# Fitting a nanobody to a PrcB family protein

A surface that mixes hydrophobic side chains, exposed backbone and charged groups poses a chemical problem: a binder must cover the nonpolar patches while replacing the hydrogen bonds that polar groups lose with water. The target here, a protease complex subunit PrcB family protein from a Rhodospirillaceae bacterium, offered such a site to a 114-residue nanobody. All structures and binding effects were computed, and none was measured.

Target sequence: MAEPVGTSPQVAQATPMTGPVPRIDDRFTWSGQQSAAFNDMFVTAREERGWRLLWQLVGEDPPGPLPEEAMAVAVFLGARPTAGYQVTITDVLESPDEITVQYRETPPAPGATTAQILTAPYVVELVPLSSLPVSFDTDG

Starting nanobody: QVQLVESGGGLVQAEGSLRLSCLVSGDLINPYLMGWYRQAPGKQREFVARIDDDGSTKYADSVRGRFTISKDNSKKTLYLQMGSLQPEDTAVYYCRLDDLIQYWGQGTQVTVSS

Here is the predicted structure of the unmutated complex.
């Protein structure tokens, strides 16, 4: 599934989400290079069923129940030809009309020695629960 | 598995009308939002209209009063009725659906000539 280039029109009004970051065992973000999902996708899970399905896409058991008043946002990059690709969520911003998740793909350093295997990098992050639509934009 | 396929684009003269359709196929879990975005050459993609699962709608200021979003759940189809079209409406129009996964269509070209 091809994604159009995504840029939110609400840049000028966005500020960091306020309030405490929801956590499981003192963590709010999980990432890796070996998810079970080889297509690029954006995921928002607002309740326990969606949270469990999100972890099936990762290919691991959830770290625990989804905390009260939390939702998860996730970026799956899809297949990459080698190890060394990473994805991070760099900011989560709120405006009156939407939540914007900014993410960044980091390829392996030029000249780095990487395992020549297919990988599927992902990142999952807990944020305060919101009913606003979620947009996913690259920050660079 | 889930796919969005846009149709109904084309070439139209200014002040004309088009109706875009977005057919949704595949199994959805709990869809809560559908919408239209557009991208003109050399520009960033911009929001056009959305409709929530309760039927509430929102429009970009540039299209309010000229465009109408609607859906037909029995046909699994989202529509965008576009009226009073202007050359600045020329763009590729994309359908978006938010379920657990955010889905995007491949787009349909709308070209408005003067």
């Amino acid at each position: 599934m091809a994604e159009p280039v995504g840029t939110s029109p609400q840049v000028a009004q966005a500020t960091p989400m306020t309030g405490p970051v929801p956590r499981i065992d003192d963590r709010f973000t999980w990432s890796g290079q070996q998810s079970a999902a080889f297509n690029d996708m954006f995921v928002t899970a607002r309740e326990e069923r969606g949270w469990r399905l999100l972890w099936q896409l990762v290919g691991e058991d959830p770290p625990g129940p989804l905390p009260e008043e939390a939702m998860a946002v996730a970026v799956f990059l899809g297949a990459r030809p080698t190890a060394g690709y990473q994805v991070t969520i760099t900011d989560v911003l709120e405006s009156p009309d939407e939540i914007t998740v900014q993410y960044r793909e980091t390829p392996p350093a030029p000249g780095a020695t990487t395992a020549q295997i297919l990988t599927a990098p992902y990142v999952v992050e807990l944020v305060p629960l919101s009913s606003l639509p979620v947009s996913f934009d690259t920050d660079g | 598995q889930v796919q969005l396929v846009e149709s109904g684009g084309g070439l139209v003269q200014a002040e004309g009308s088009l109706r875009l359709s977005c057919l949704v196929s595949g199994d959805l879990i709990n869809p809560y939002l559908m919408g239209w975005y557009r991208q003109a050459p050399g520009k960033q993609r911009e929001f056009v209209a959305r409709i929530d699962d309760d039927g509430s709608t929102k429009y970009a200021d540039s299209v309010r009063g000229r465009f109408t979003i609607s859906k037909d759940n029995s046909k699994k189809t989202l529509y965008l009725q576009m009226g009073s079209l202007q050359p600045e409406d020329t763009a590729v129009y994309y359908c978006r659906l938010d379920d657990l996964i955010q889905y995007w269509g491949q787009g349909t070209q709308v070209t408005v000539s003067s």

Numbering is sequential along each chain and follows no antibody scheme. In the starting model, the binder's CDR3 loop lay along the target strand spanning Met41 to Ala45, while CDR1 and CDR2 met neighboring helix and loop residues. Each design was compared with the parent sequence, the best found up to that point.

## Design 1

The edit p.Ile101Tyr replaced a CDR3 residue that rested against target Met41. The predicted verdict was strongly detrimental, and the edit was dropped. No reliable pose emerged, so one can only infer that a large aromatic ring fitted poorly beside the strand.

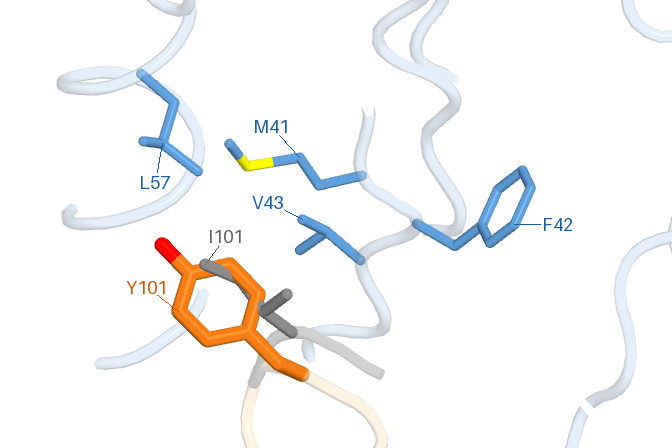
Close-up of p.Ile101Tyr with target Met41, Phe42, Val43 and Leu57, showing the old side chain in gray, the new one in orange and target residues in blue. Only one of the repeated predictions is pictured each time, with dashes for its possible hydrogen bonds; the description keeps to bonds found in a majority of the models.

## Design 2

In CDR3, p.Gln102Glu altered a residue that paired backbones with target Phe42 and hydrogen-bonded to the backbone of target Val134. With this edit, predicted binding was severely compromised, and the parent stood. The complex could not be placed with confidence. Glutamate lacks glutamine's amide donor, which probably mattered next to a backbone carbonyl.

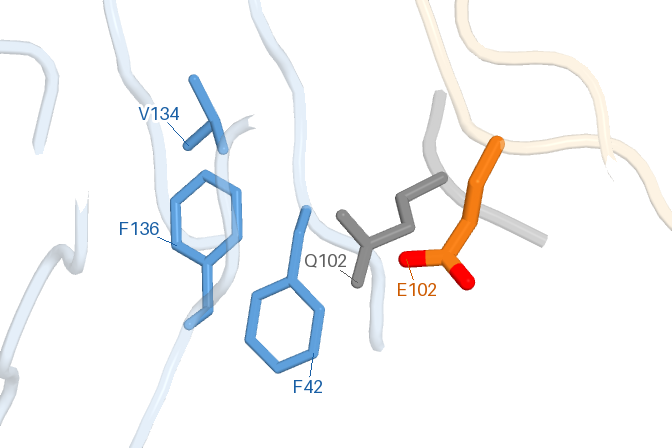
Close-up of p.Gln102Glu with target Phe42, Val134 and Phe136.

## Design 3

The edit p.Asp98Gln changed a CDR3 residue that only grazed target Val134. Predicted affinity fell sharply, and the edit was discarded. No dependable pose resulted. So faint a contact did not explain the loss, although the short aspartate may have supported the loop's shape.

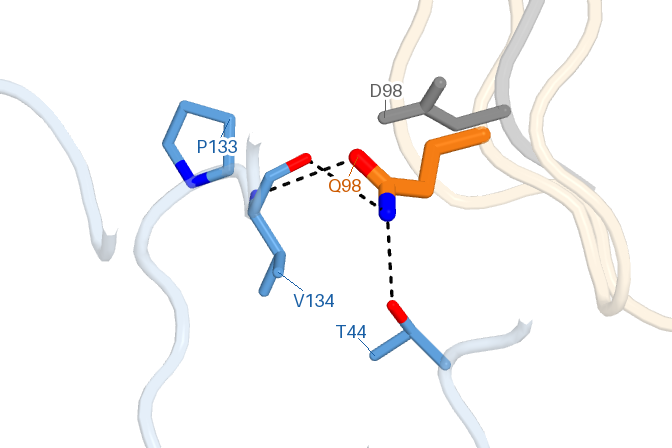
Close-up of p.Asp98Gln with target Thr44, Pro133 and Val134.

## Design 4

In CDR1, p.Leu33Phe replaced a leucine lying against target Pro133. The computed verdict was beneficial, and this design became the parent sequence. Phe33 met the same proline. Aromatic faces stack well on proline rings, a possible advantage, although no new partner appeared.

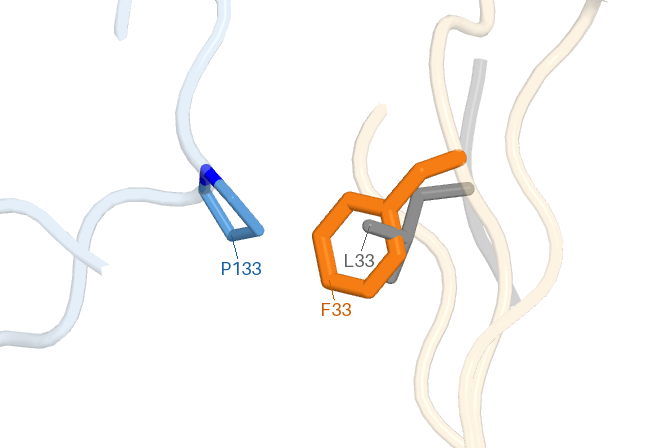
Close-up of p.Leu33Phe with target Pro133.

## Design 5

This design combined p.Tyr32Gln and p.Leu100Trp. Binder Tyr32 had leaned on target Arg46, while Leu100 sat among target Val43, Ala45, Gly50 and Leu53 and paired backbones with Thr44. Modelled binding was compromised, and neither edit was kept. Gln32 still touched Arg46. Trp100 retained the backbone bond and reached target Leu54 and Leu57, but left Ala45. The indole may have been too bulky, though neither edit was tested alone.

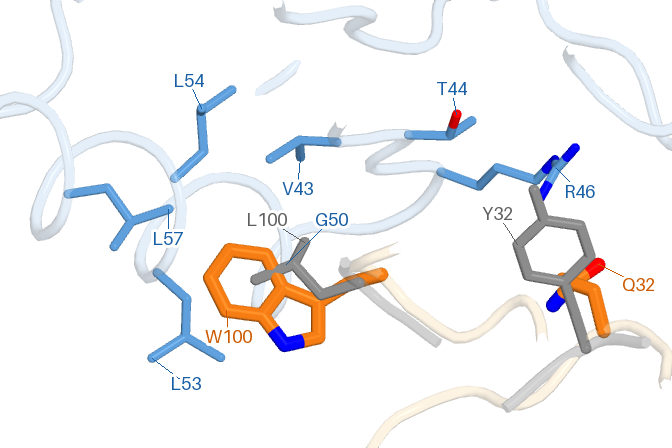
Close-up of p.Leu100Trp and p.Tyr32Gln with target Val43, Thr44, Arg46, Gly50, Leu53, Leu54 and Leu57.

## Design 6

The edit p.Asp98Glu lengthened the binder's acidic side chain at the fringe of target Val134. Predicted affinity fell, so aspartate stayed. Glu98 touched target Thr44 and formed a salt bridge with Arg46. The pose shifted, binder Arg45 paired with target Glu3, and binder Gln102 reached target Thr44 and Phe136. These additions evidently did not compensate; as with glutamine, the extra length may have disturbed the loop's seating.

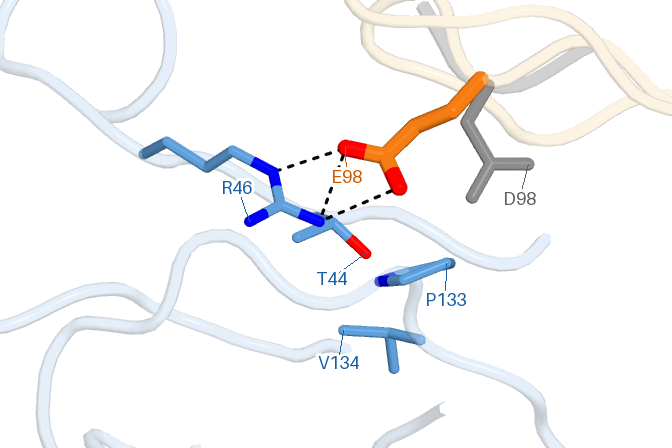
Close-up of p.Asp98Glu with target Thr44, Arg46, Pro133 and Val134.

## Design 7

The edits p.Tyr32Lys and p.Ile101Val changed the binder residues touching target Arg46 and Met41, respectively. The pair was predicted to be beneficial, and both edits entered the parent sequence. Each new residue kept its predecessor's partner. Valine's compact, branched side chain suits strand geometry, but the contacts did not explain the gain, and neither edit could be credited separately.

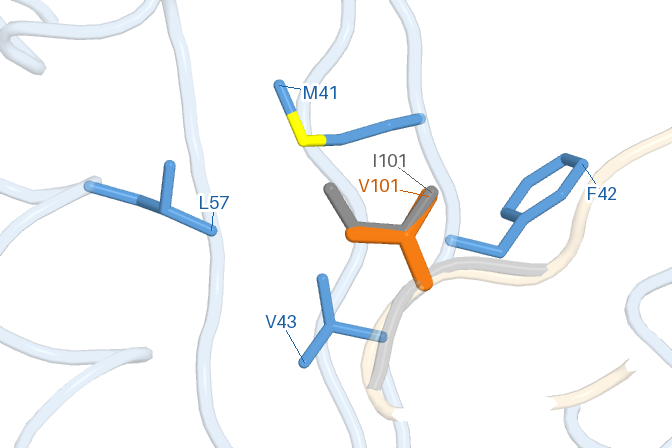
Close-up of p.Ile101Val with target Met41, Phe42, Val43 and Leu57.

## Design 8

The edit p.Leu100Ile reshaped the CDR3 side chain lodged between the target's strand and helix. Predicted binding was essentially untouched, and leucine remained. Ile100 kept the backbone bond to target Thr44 and contact with Gly50 and Leu53, but lost Val43 and Ala45. An aliphatic group of this size apparently sufficed.

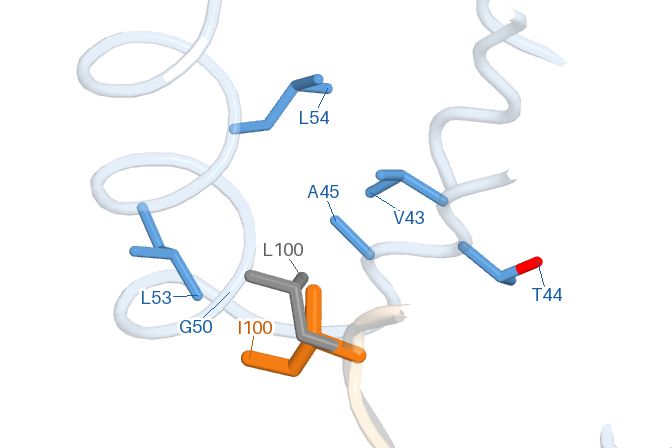
Close-up of p.Leu100Ile with target Val43, Thr44, Ala45, Gly50, Leu53 and Leu54.

## Design 9

The reversion p.Phe33Leu removed a binder ring that now covered target Leu132 and Pro133. Predicted affinity stayed about level, and Phe33 was retained. Leucine touched only Pro133. Phenylalanine's earlier advantage therefore seemed modest or dependent on the surrounding sequence.

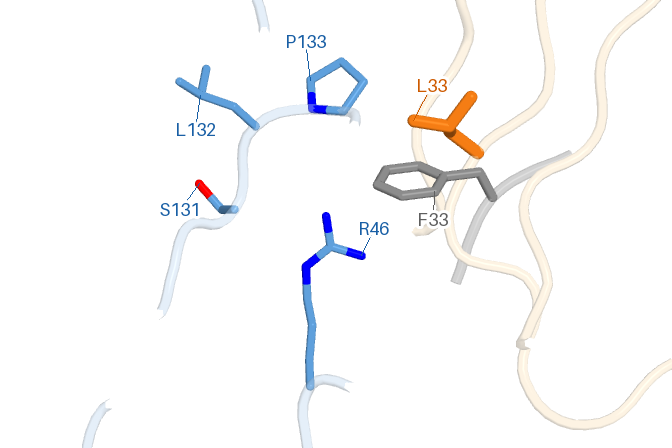
Close-up of p.Phe33Leu with target Arg46, Ser131, Leu132 and Pro133.

## Design 10

In CDR2, p.Asp54Gly removed a side chain with no persistent target contact. The computed verdict was beneficial, and the design became the parent sequence. Gly54 also made no lasting contact, but binder Arg50 gained a hydrogen bond to the backbone of target Asp97, and binder Arg96 gained one to target Ser135. Greater flexibility or the loss of a negative charge may have let the binder settle closer.

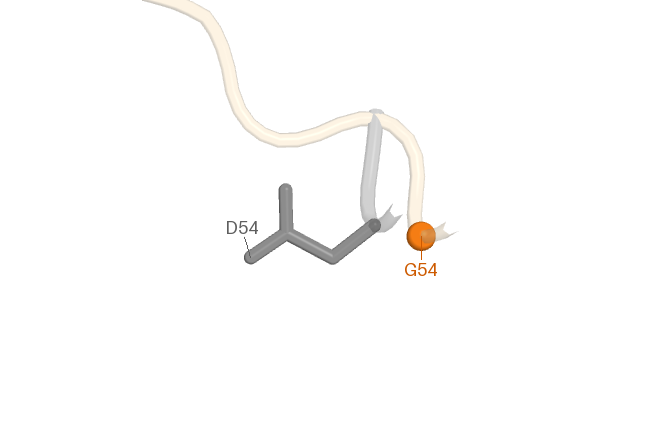
Close-up of p.Asp54Gly, with no target residue near enough to draw.

## Design 11

The edits p.Pro31Val and p.Phe33Leu were combined in CDR1, where Pro31 had no steady partner and Phe33 covered target Leu132 and Pro133. Predicted binding was compromised, and both were rejected. Val31 found no partner, Leu33 kept only Pro133, and binder Lys32 regained contact with target Arg46. Since the reversion alone had been neutral in the previous parent, suspicion fell on losing proline's rigidity.

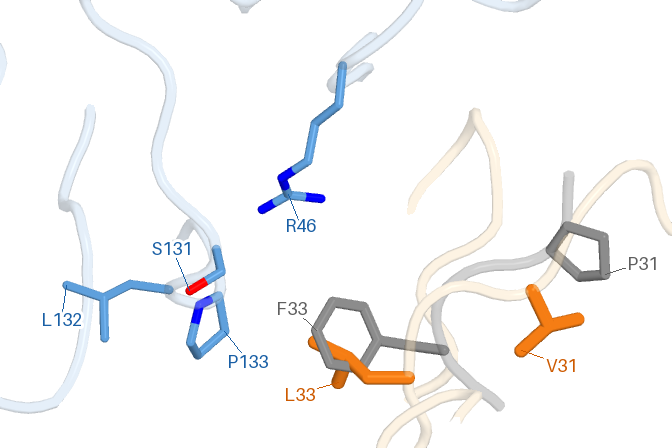
Close-up of p.Phe33Leu and p.Pro31Val with target Arg46, Ser131, Leu132 and Pro133.

## Design 12

This design paired p.Asn30Ser with p.Phe33Ser, replacing binder residues that brushed target Glu47 and covered Leu132 and Pro133, respectively. Predicted affinity fell steeply, and the parent stood. Neither serine held a target contact. Uncovering the hydrophobic patch was a plausible cause, although the two edits were not separated.

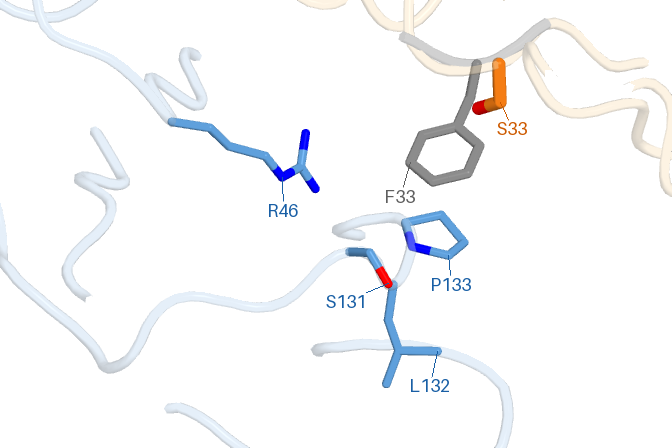
Close-up of p.Phe33Ser with target Arg46, Ser131, Leu132 and Pro133.

## Design 13

The edit p.Ile29Gln replaced a CDR1 residue resting against Arg49 and Leu53 of the target helix. The predicted verdict was detrimental, so isoleucine stayed. Gln29 maintained neither contact. A polar amide probably suited the leucine and the arginine's hydrocarbon stem less well.

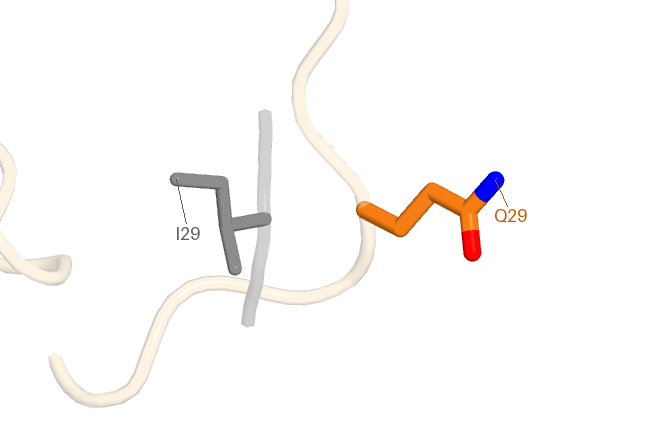
Close-up of p.Ile29Gln, with the old binder overlaid on the new pose and no target residue near enough to draw.

## Design 14

The edit p.Phe33Trp enlarged the binder's ring over target Leu132 and Pro133. Modelled binding was severely compromised, and the edit was dropped. Trp33 lost both partners and merely skimmed target Ser131. The site apparently accepted leucine or phenylalanine but could not seat an indole.

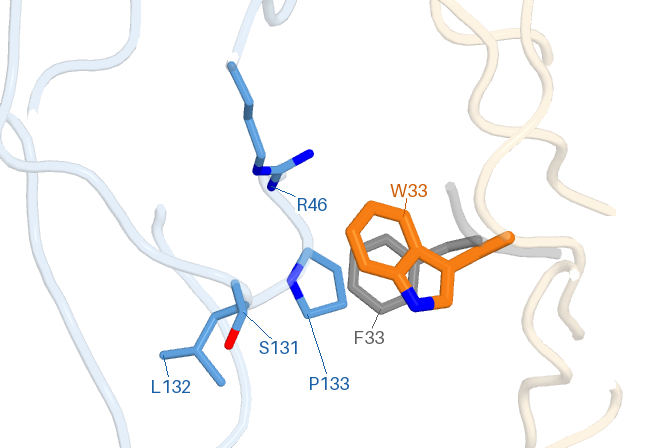
Close-up of p.Phe33Trp with target Arg46, Ser131, Leu132 and Pro133.

## Design 15

In CDR3, p.Asp99Thr altered a residue in marginal contact with target Thr44. Predicted affinity fell, and aspartate was retained. Thr99 was equally peripheral, but binder Ile29 lost target Leu53, while binder Lys58 lay closer against target Asp97. The cost may have come indirectly, through loop positioning.

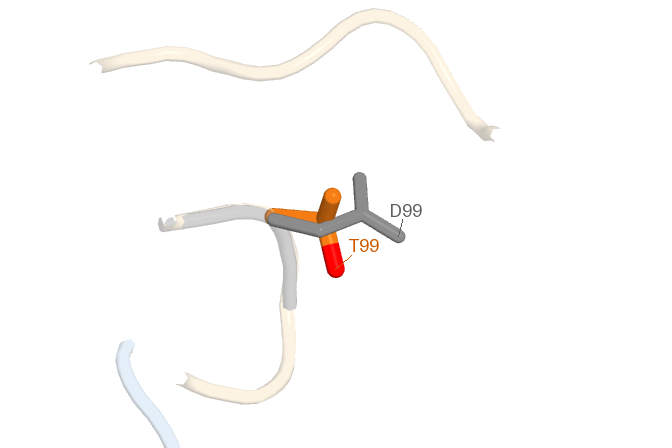
Close-up of p.Asp99Thr, with no target residue near enough to draw.

## Design 16

The edit p.Gln102Trp replaced the binder glutamine bridging the backbones of target Phe42 and Val134. The computed verdict was strongly detrimental, and the parent was unchanged. No trustworthy pose was obtained. A rigid indole probably could not reproduce the slender amide's hydrogen-bond geometry.

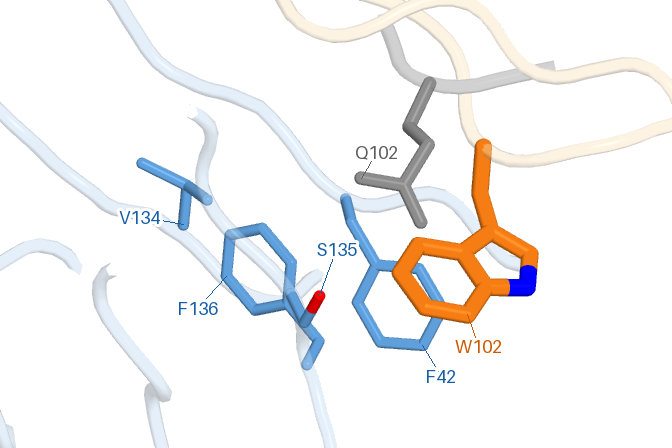
Close-up of p.Gln102Trp with target Phe42, Val134, Ser135 and Phe136.

## Design 17

The edit p.Gln102Ile put a hydrocarbon at the same link between target Phe42 and Val134. Predicted binding was compromised, and glutamine stayed. Ile102 preserved the Phe42 backbone pairing and touched target Phe136, but the Val134 bond vanished and binder Leu100 lost target Ala45. Nonpolar contact seemed only a partial substitute for the hydrogen bond.

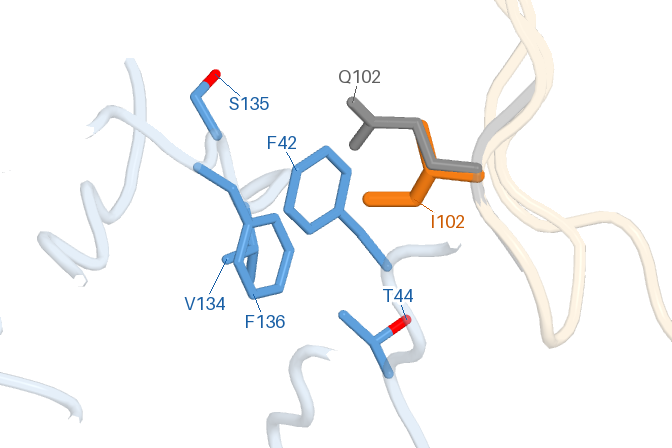
Close-up of p.Gln102Ile with target Phe42, Thr44, Val134, Ser135 and Phe136.

## Design 18

The edit p.Gln102Arg offered a longer, charged donor in place of the glutamine bonded to target Phe42 and Val134. Predicted affinity fell sharply, and the edit was rejected. Arg102 kept the backbone pairing and lay against Phe42, and binder Lys58 drew against target Asp97, but the Val134 bond was lost. A donor apparently also needed the appropriate reach.

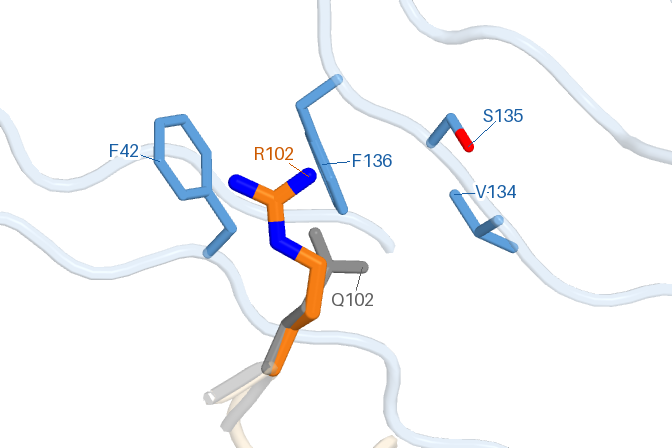
Close-up of p.Gln102Arg with target Phe42, Val134, Ser135 and Phe136.

## What the target wants from a binder

The best design came from Design 10 and carried p.Tyr32Lys, p.Leu33Phe, p.Asp54Gly and p.Ile101Val. It was predicted to bind far better than the starting nanobody, with a confidently modelled interface.

Final nanobody: QVQLVESGGGLVQAEGSLRLSCLVSGDLINPKFMGWYRQAPGKQREFVARIDDGGSTKYADSVRGRFTISKDNSKKTLYLQMGSLQPEDTAVYYCRLDDLVQYWGQGTQVTVSS

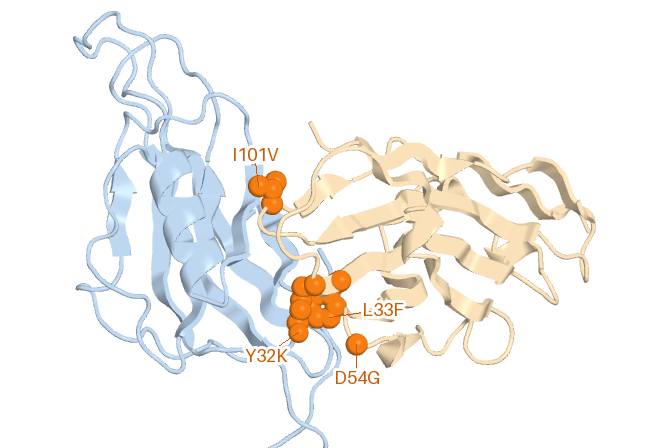
The final complex, with the target in pale blue, the binder in pale orange and side chains differing from the start as orange spheres.

The predictions favored a CDR3 that paired backbones with target Phe42 and Thr44. Along it, they favored leucine or isoleucine at binder position 100, a compact aliphatic residue at 101 against target Met41, and glutamine at 102 to reach the backbone of target Val134. In CDR1, they favored isoleucine at 29 against the target helix and phenylalanine, or nearly equally leucine, at 33 over target Pro133.

Binder Arg50 and Lys58 engaged target Asp97, and binder Arg96 bonded to target Val134 and Ser135, though none of the three was varied. Away from the main contacts, the predictions favored glycine at binder position 54, the aspartates at 98 and 99, and tentatively Pro31. They disfavored tryptophan at 33, tyrosine at 101, polar replacements for the hydrophobic anchors in CDR1, and every tested substitute for Gln102. Additional contacts alone did not ensure better predicted binding.